Reading the interface between a minibinder and elongation factor Ts

The surface this binder covers on bacterial elongation factor Ts is made largely of helices and loops. It offers a nonpolar patch beside a proline-bearing loop, with acidic and basic side chains around the edges. Against it lies a 69-residue minibinder with three helices.

Target sequence: MQVSTEAIKALREQTSAGIMECKRALQETGGDLAAASSMLRERGYAIAKKKENRSVREGLVECYIHTGGRIGALVEVNCESDFAARTPAFKELAHDLAMQVVAACPRYVSAEDVPEGEEFADEDCLLLQPFIKDPGKTVEDVVTGTVAKVRENIKVRRFVRFALGLDGQDE

Starting binder: SQRARERRAERALARRINSGKLDAERLRTMLEILLDGAPGSRRYVVRALKSKNGVVRREAREVLREAEQ

Modelled complex:
């Protein structure tokens, strides 16, 4: 099946998948952009699922200080190898997570980190938040997408947020 | 569906911006970061110009004004 360059470009913009993955997905869906996009997202989740129990001992500590220097965050993001940690995709993820922490003030990385019996909203958990740079995705979607790109397990281990003059609100 | 999930995530963000629970500094920081995001995220700053919350409207105007400079 012939797949147009324009369709591939559009799918890449929507999914950030590689050119050959986009081409194959469009071939498999008869050129249906929405179906191809959904297929690639499901494949990303399948890849992430297969890797979810793999040990992660490498990664990055990344920071973001917002303009004006009044608010900032650090995040530790782990992956399996230092090679993956050096990729542009992993570095971008780490930076985006630090920005997300600044913007959206999560209390926990995931729902699993909430103490038993404590009430919480989805916004309290980083992974459940709408991703600030593309709110049609959750943060978990972005992490899963990066796992699919680098082909390694990724865990967001921890973060801290500082805001000037807000003693006792260390997050 | 993918579009239904996207709309749910987008609505959750809109509710938080307009909730009245964010102080002005947090709200401004969020709007500034949204403005630098993908085209879809920029529209939340534009929509905030029409918020029923006066603080949200003011911060959205300021963020957009500064971006034009």
């Amino acid at each position: 099946m012939q797949v147009s360059t324009e369709a591939i470009k559009a799918l890449r913009e929507q999914t950030s998948a590689g050119i050959m993955e986009c081409k194959r997905a469009l071939q498999e869906t008869g050129g249906d952009l929405a179906a191809a996009s959904s297929m690639l997202r499901e494949r990303g989740y399948a890849i992430a699922k297969k890797k979810e129990n793999r040990s992660v001992r490498e990664g990055l500590v990344e920071c973001y200080i917002h303009t004006g220097g009044r608010i900032g965050a650090l995040v530790e993001v782990n992956c399996e190898s230092d090679f993956a940690a050096r990729t542009p995709a992993f570095k971008e993820l780490a930076h985006d997570l630090a920005m997300q922490v600044v913007a959206a003030c999560p209390r926990y990385v995931s729902a699993e980190d909430v103490p038993e019996g404590e009430e919480f909203a989805d916004e309290d958990c980083l992974l459940l938040q709408p991703f600030i740079k593309d709110p049609g995705k959750t943060v978990e979607d972005v992490v899963t997408g990066t796992v699919a790109k680098v082909r390694e397990n990724i865990k967001v281990r921890r973060f801290v947020r500082f805001a000037l003059g807000l003693d006792g609100q260390d997050e | 569906s993918q579009r239904a999930r996207e709309r749910r995530a987008e609505r959750a963000l809109a509710r938080r911006i307009n909730s009245g629970k964010l102080d002005a500094e947090r709200l401004r920081t969020m709007l500034e970061i949204l403005l630098d995001g993908a085209p879809g995220s920029r529209r939340y700053v534009v929509r905030a110009l029409k918020s029923k919350n006066g603080v949200v409207r003011r911060e959205a105007r300021e963020v957009l004004r500064e971006a034009e400079q």

Every verdict on binding here, like every structure, comes from computation rather than measurement. Each design is made from the incumbent, the best so far, and its edits carry forward only if it takes that place. Edits always refer to the binder.

1. A9, in helix 1, rests against target P130. Should we expect A9I to leave binding intact, or change it? Result: predicted binding changes greatly for the worse. The binder has no reliable placement, perhaps because isoleucine is too bulky in this setting.

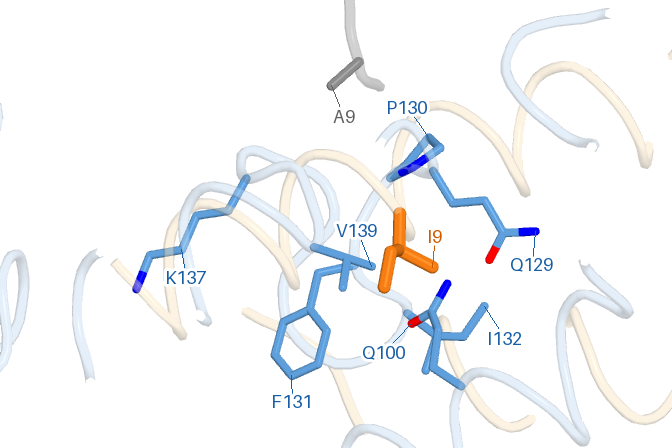
A9I overlaid on the earlier pose near target P130, I132 and K137, with the old side chain gray, the new one orange and target residues blue. Each close-up shows one of several predicted models, with close polar atoms joined by dashes; the text goes by what most predictions agree on, which may be fewer bonds.

2. E25, in helix 2, forms a salt bridge with target R70 and touches target I71. Does E25V improve on the incumbent? Result: no, predicted binding declines. Valine only grazes I71, and binder R16 stops packing against target A104. Losing the charge pair probably contributes.

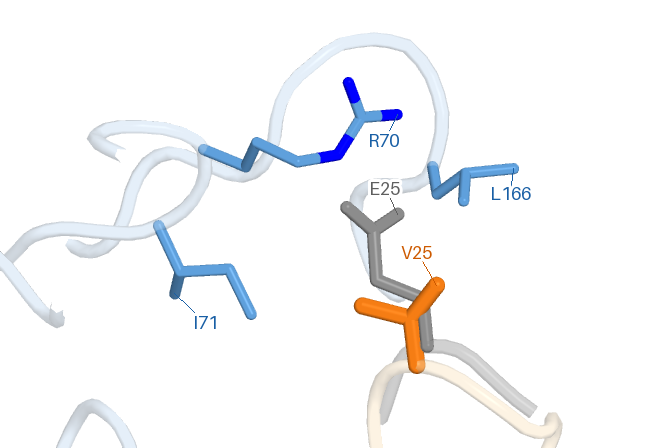
E25V beside target R70 and I71.

3. In helix 2, T29 touches target H66 and I71, E32 hydrogen-bonds to that histidine, and L34 meets target I132. Suppose we make T29I, E32L and L34F: is the binder poorer? Result: yes, far poorer in prediction. No dependable pose emerges. Leucine cannot keep the hydrogen bond, but this design cannot separate the three effects.

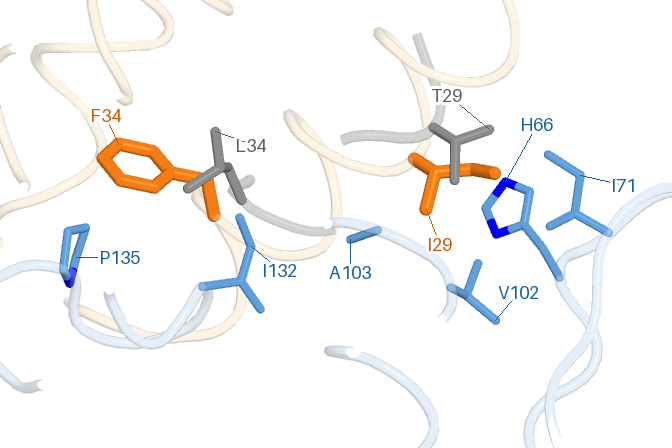
T29I and L34F with target H66, I71 and I132.

4. Binder R5 sits near the like charge of target R41, while T29 contacts target H66 and I71, and L34 target I132. Do R5E, T29Y and L34V together change binding? Result: yes, the prediction is much worse. The binder's position becomes uncertain, so any relief of repulsion at position 5 seems to be outweighed.

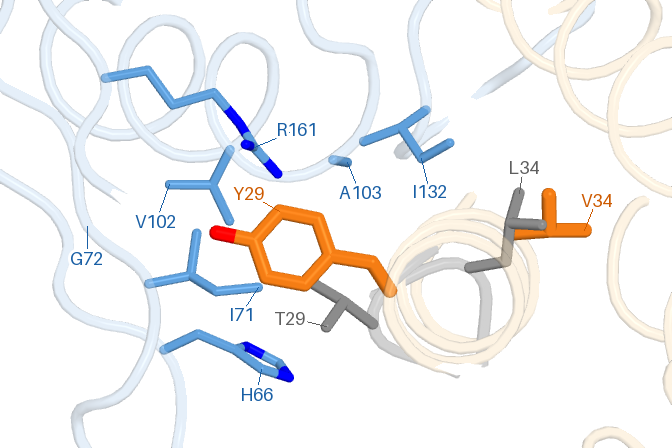
T29Y and L34V overlaid on the earlier pose near target H66, I71 and I132.

5. The small T29 tucks against target H66 and I71. Does T29H alone improve binding? Result: no, modelled binding falls sharply. No convincing arrangement remains, which suggests that this spot has little room for a ring.

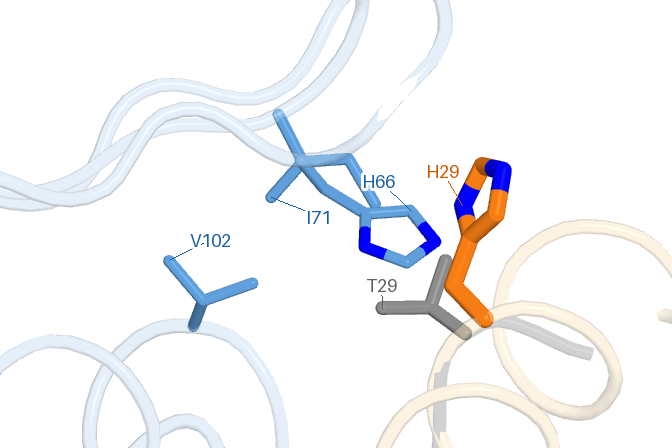
T29H among target H66, I71 and V102.

6. L34 leans on target I132. Would L34F alone make a poorer binder? Result: yes, a much poorer one is predicted, with no settled pose. Both side chains are nonpolar, so shape probably matters here. This edit could by itself account for design 3.

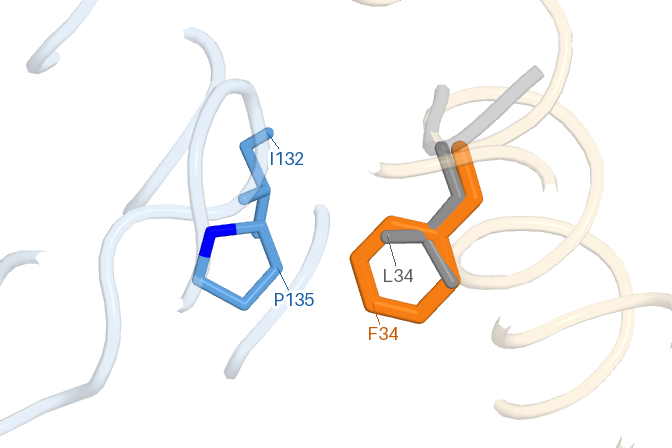
L34F near target I132 and P135.

7. E6, in helix 1, lies against target G136. Should we expect E6R to preserve binding, or shift it? Result: predicted binding shifts greatly for the better, making this the incumbent. Arginine keeps the G136 contact and forms a salt bridge with target D134, so complementary charge is the likely reason. Binder Q2 gains contacts with target S37 and S38, and R5 with target R41, although A38 loses its backbone hydrogen bond to target K133.

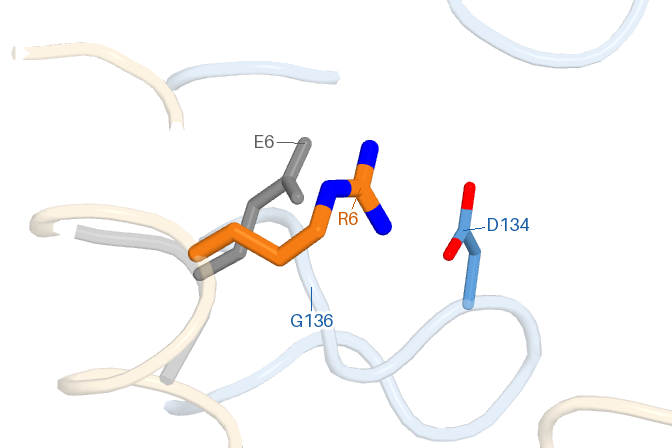
E6R with target D134 and G136.

8. G40, in helix 3, only brushes target P135. Does G40A bind better than the incumbent? Result: no, computed binding weakens. Alanine makes the same faint contact, so the interface offers no explanation. Glycine's backbone freedom may matter here.

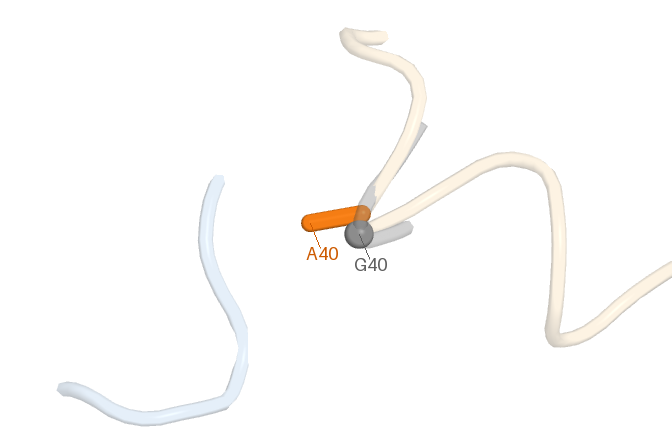
A close view of G40A.

9. R6 pairs with target D134 and touches target G136. Suppose R6H is present: does the binder suffer? Result: yes, its predicted binding is far poorer. Histidine hydrogen-bonds to target D141 and the G136 backbone, but the salt bridge goes, as do contacts with target S37 and R41. A shorter, mostly neutral side chain apparently cannot stand in for arginine.

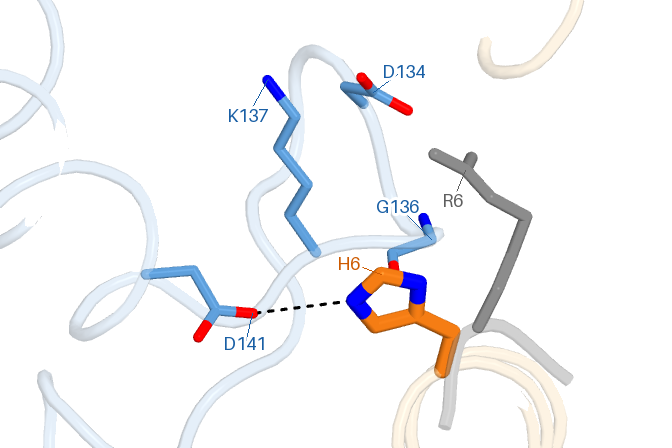
R6H near target D134, G136 and D141.

10. Q2, in helix 1, packs against target S37 and hydrogen-bonds to it and to the backbone of target S38. Does Q2E leave binding as it is, or change it? Result: it changes for the better in prediction, and this design becomes the incumbent. Glutamate keeps only the S37 hydrogen bond, so direct contacts do not explain the gain. Attraction to nearby target R41 may help.

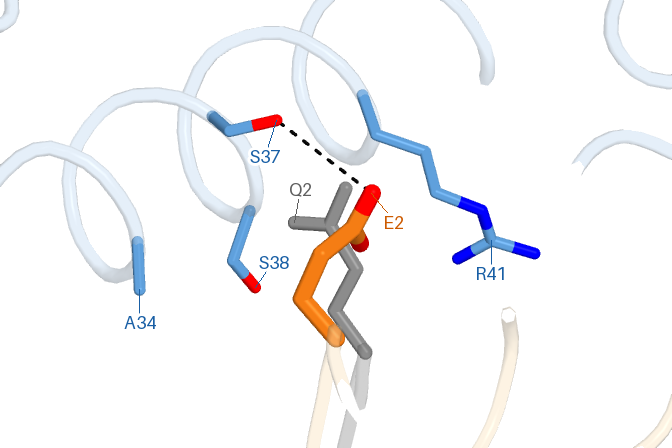
Q2E beside target S37, S38 and R41.

11. R6 bridges to target D134, R16 in helix 1 contacts target A104 and E123, and L34 meets target I132. Do R6Y, R16V and L34F improve on the incumbent? Result: no, expected binding drops steeply, with no trustworthy pose. Two long, charged side chains disappear and the previously harmful L34F returns, so several causes are plausible.

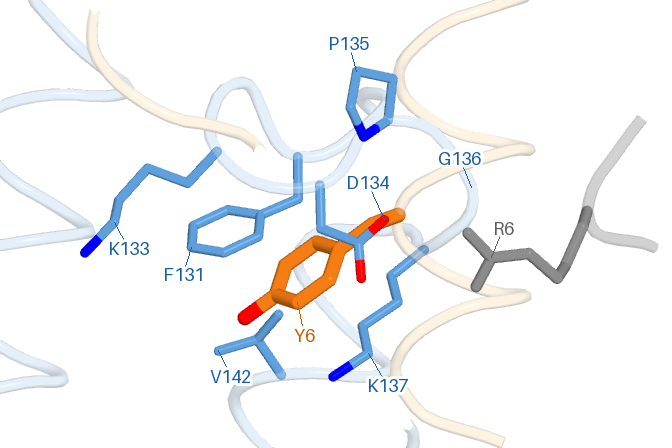
R6Y overlaid on the earlier pose near target D134, P135 and G136.

12. R8, in helix 1, has no lasting contact with the target. Would R8A make the binder poorer? Result: yes, far poorer by prediction. Alanine has no steady partner either, so contacts leave this unexplained. An effect on the binder's own fold or charge is possible.

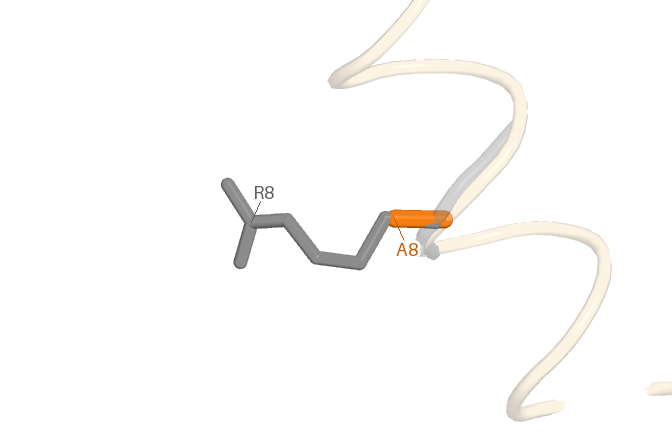
A close view of R8A.

13. R6 pairs with target D134, L13 in helix 1 covers target P130 and P135, and E25 touches target I71. Should R6L, L13V and E25P leave binding intact, or alter it? Result: modelled binding becomes much worse, and the binder cannot be placed reliably. Lost charge, shorter reach and proline's backbone constraints could each contribute.

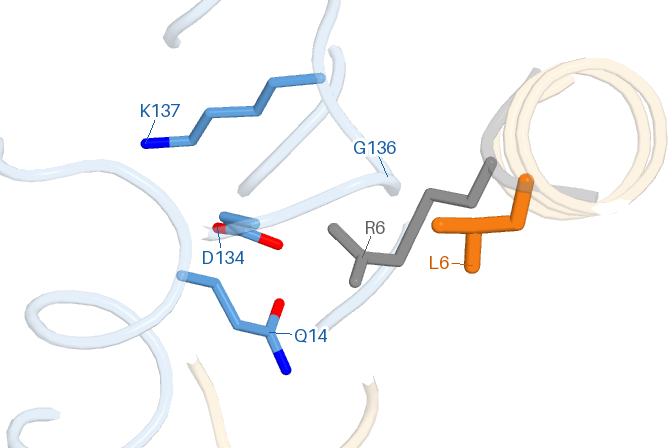
R6L near target D134, G136 and K137.

14. A9 now touches target G136, loop residue A38 grazes target K133, and Y44 in helix 3 rests on target P135. Do A9I, A38G and Y44I improve binding? Result: yes, predicted binding improves, and all three enter the incumbent. I9 nestles against target P130, G136, K137 and T138, G38 makes a backbone hydrogen bond with K133, and I44 stays on P135. Binder E2 trades its hydrogen bond to target S37 for a salt bridge with target R41. No single edit earns the credit, and the contrast with design 1 suggests that A9I depends on the surrounding sequence.

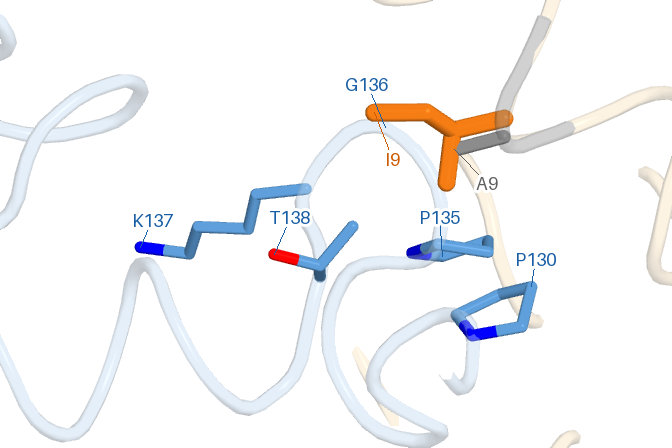
A9I with target P130, G136, K137 and T138.

15. In helix 1, A4 has no steady partner, R5 touches target R41 and pairs with target D141, and R6 pairs with target D134. Suppose we make A4E, R5A and R6E: is the binder poorer? Result: yes, it is predicted to be much poorer. The pose changes, with E6 against target H66 and T67, A5 skimming target M99 and K133, and E4 unengaged. Losing both salt bridges plausibly unseats the helix.

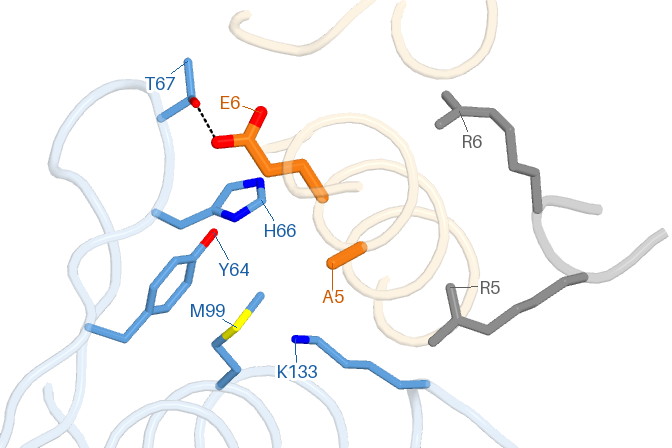
R6E and R5A near target H66, T67, M99 and K133, with the earlier binder overlaid on the variant's pose.

16. R16 hydrogen-bonds to the target backbone at A104, S41 in helix 3 does so at I132 and K133, and T29 touches target H66 and I71. Do R16I, T29D and S41Y preserve binding, or change it? Result: computed binding changes greatly for the worse, leaving no credible pose. Lost hydrogen bonds, a partly buried charge and crowding are all candidates.

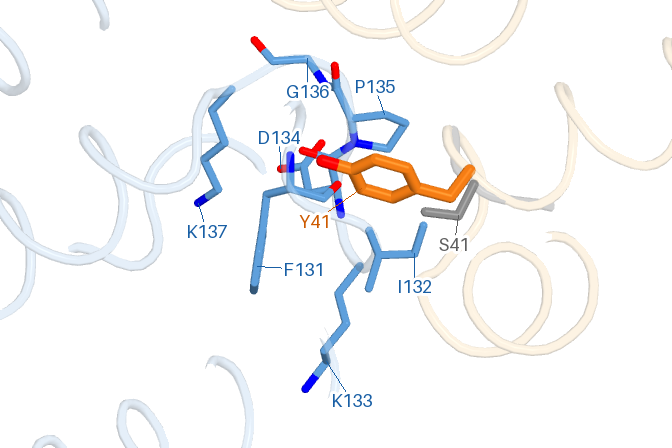
S41Y overlaid on the earlier pose near target I132, K133 and P135.

The best of the series is design 14, which carries Q2E, E6R, A9I, A38G and Y44I. Its interface is modelled with confidence, and its predicted binding is far better than that of the start.

Final binder: SERARRRRIERALARRINSGKLDAERLRTMLEILLDGGPGSRRIVVRALKSKNGVVRREAREVLREAEQ

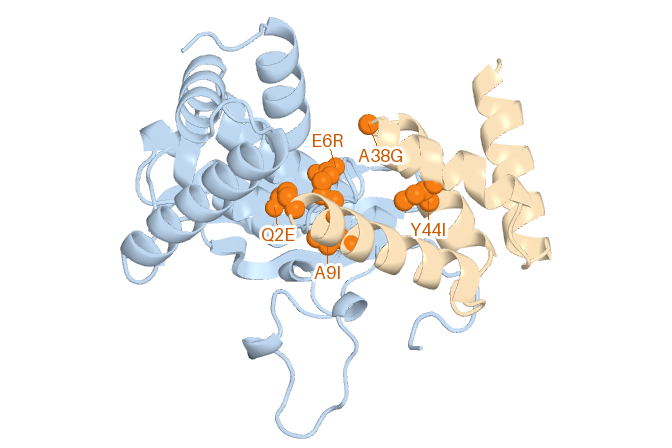
The whole final complex, with the target pale blue, the binder pale orange and side chains that differ from the start as orange spheres.

What, then, does this target want? In helix 1, the predictions favor arginine at position 6, facing target D134, and glutamate at 2, near target R41. In helix 2, they favor glutamate at 25 for target R70, compact threonine at 29 against target H66 and I71, and leucine at 34 on target I132. Single edits support each preference.

Other positions carry the modelled interface with less direct evidence. Nonpolar I9, L13 and I44 cover the target loop from P130 to T138, while I33 sits among target H66, M99, A103 and I132. Binder R5 pairs with target D141, and R16, G38 and S41 hydrogen-bond to the target backbone.

The predictions argue against rings at 29 or 34 and against giving up the charges at 6 or 25, and they favor isoleucine at 9 only in company with other edits. They also favor keeping binder R8 and G40, even though these make little or no contact with the target.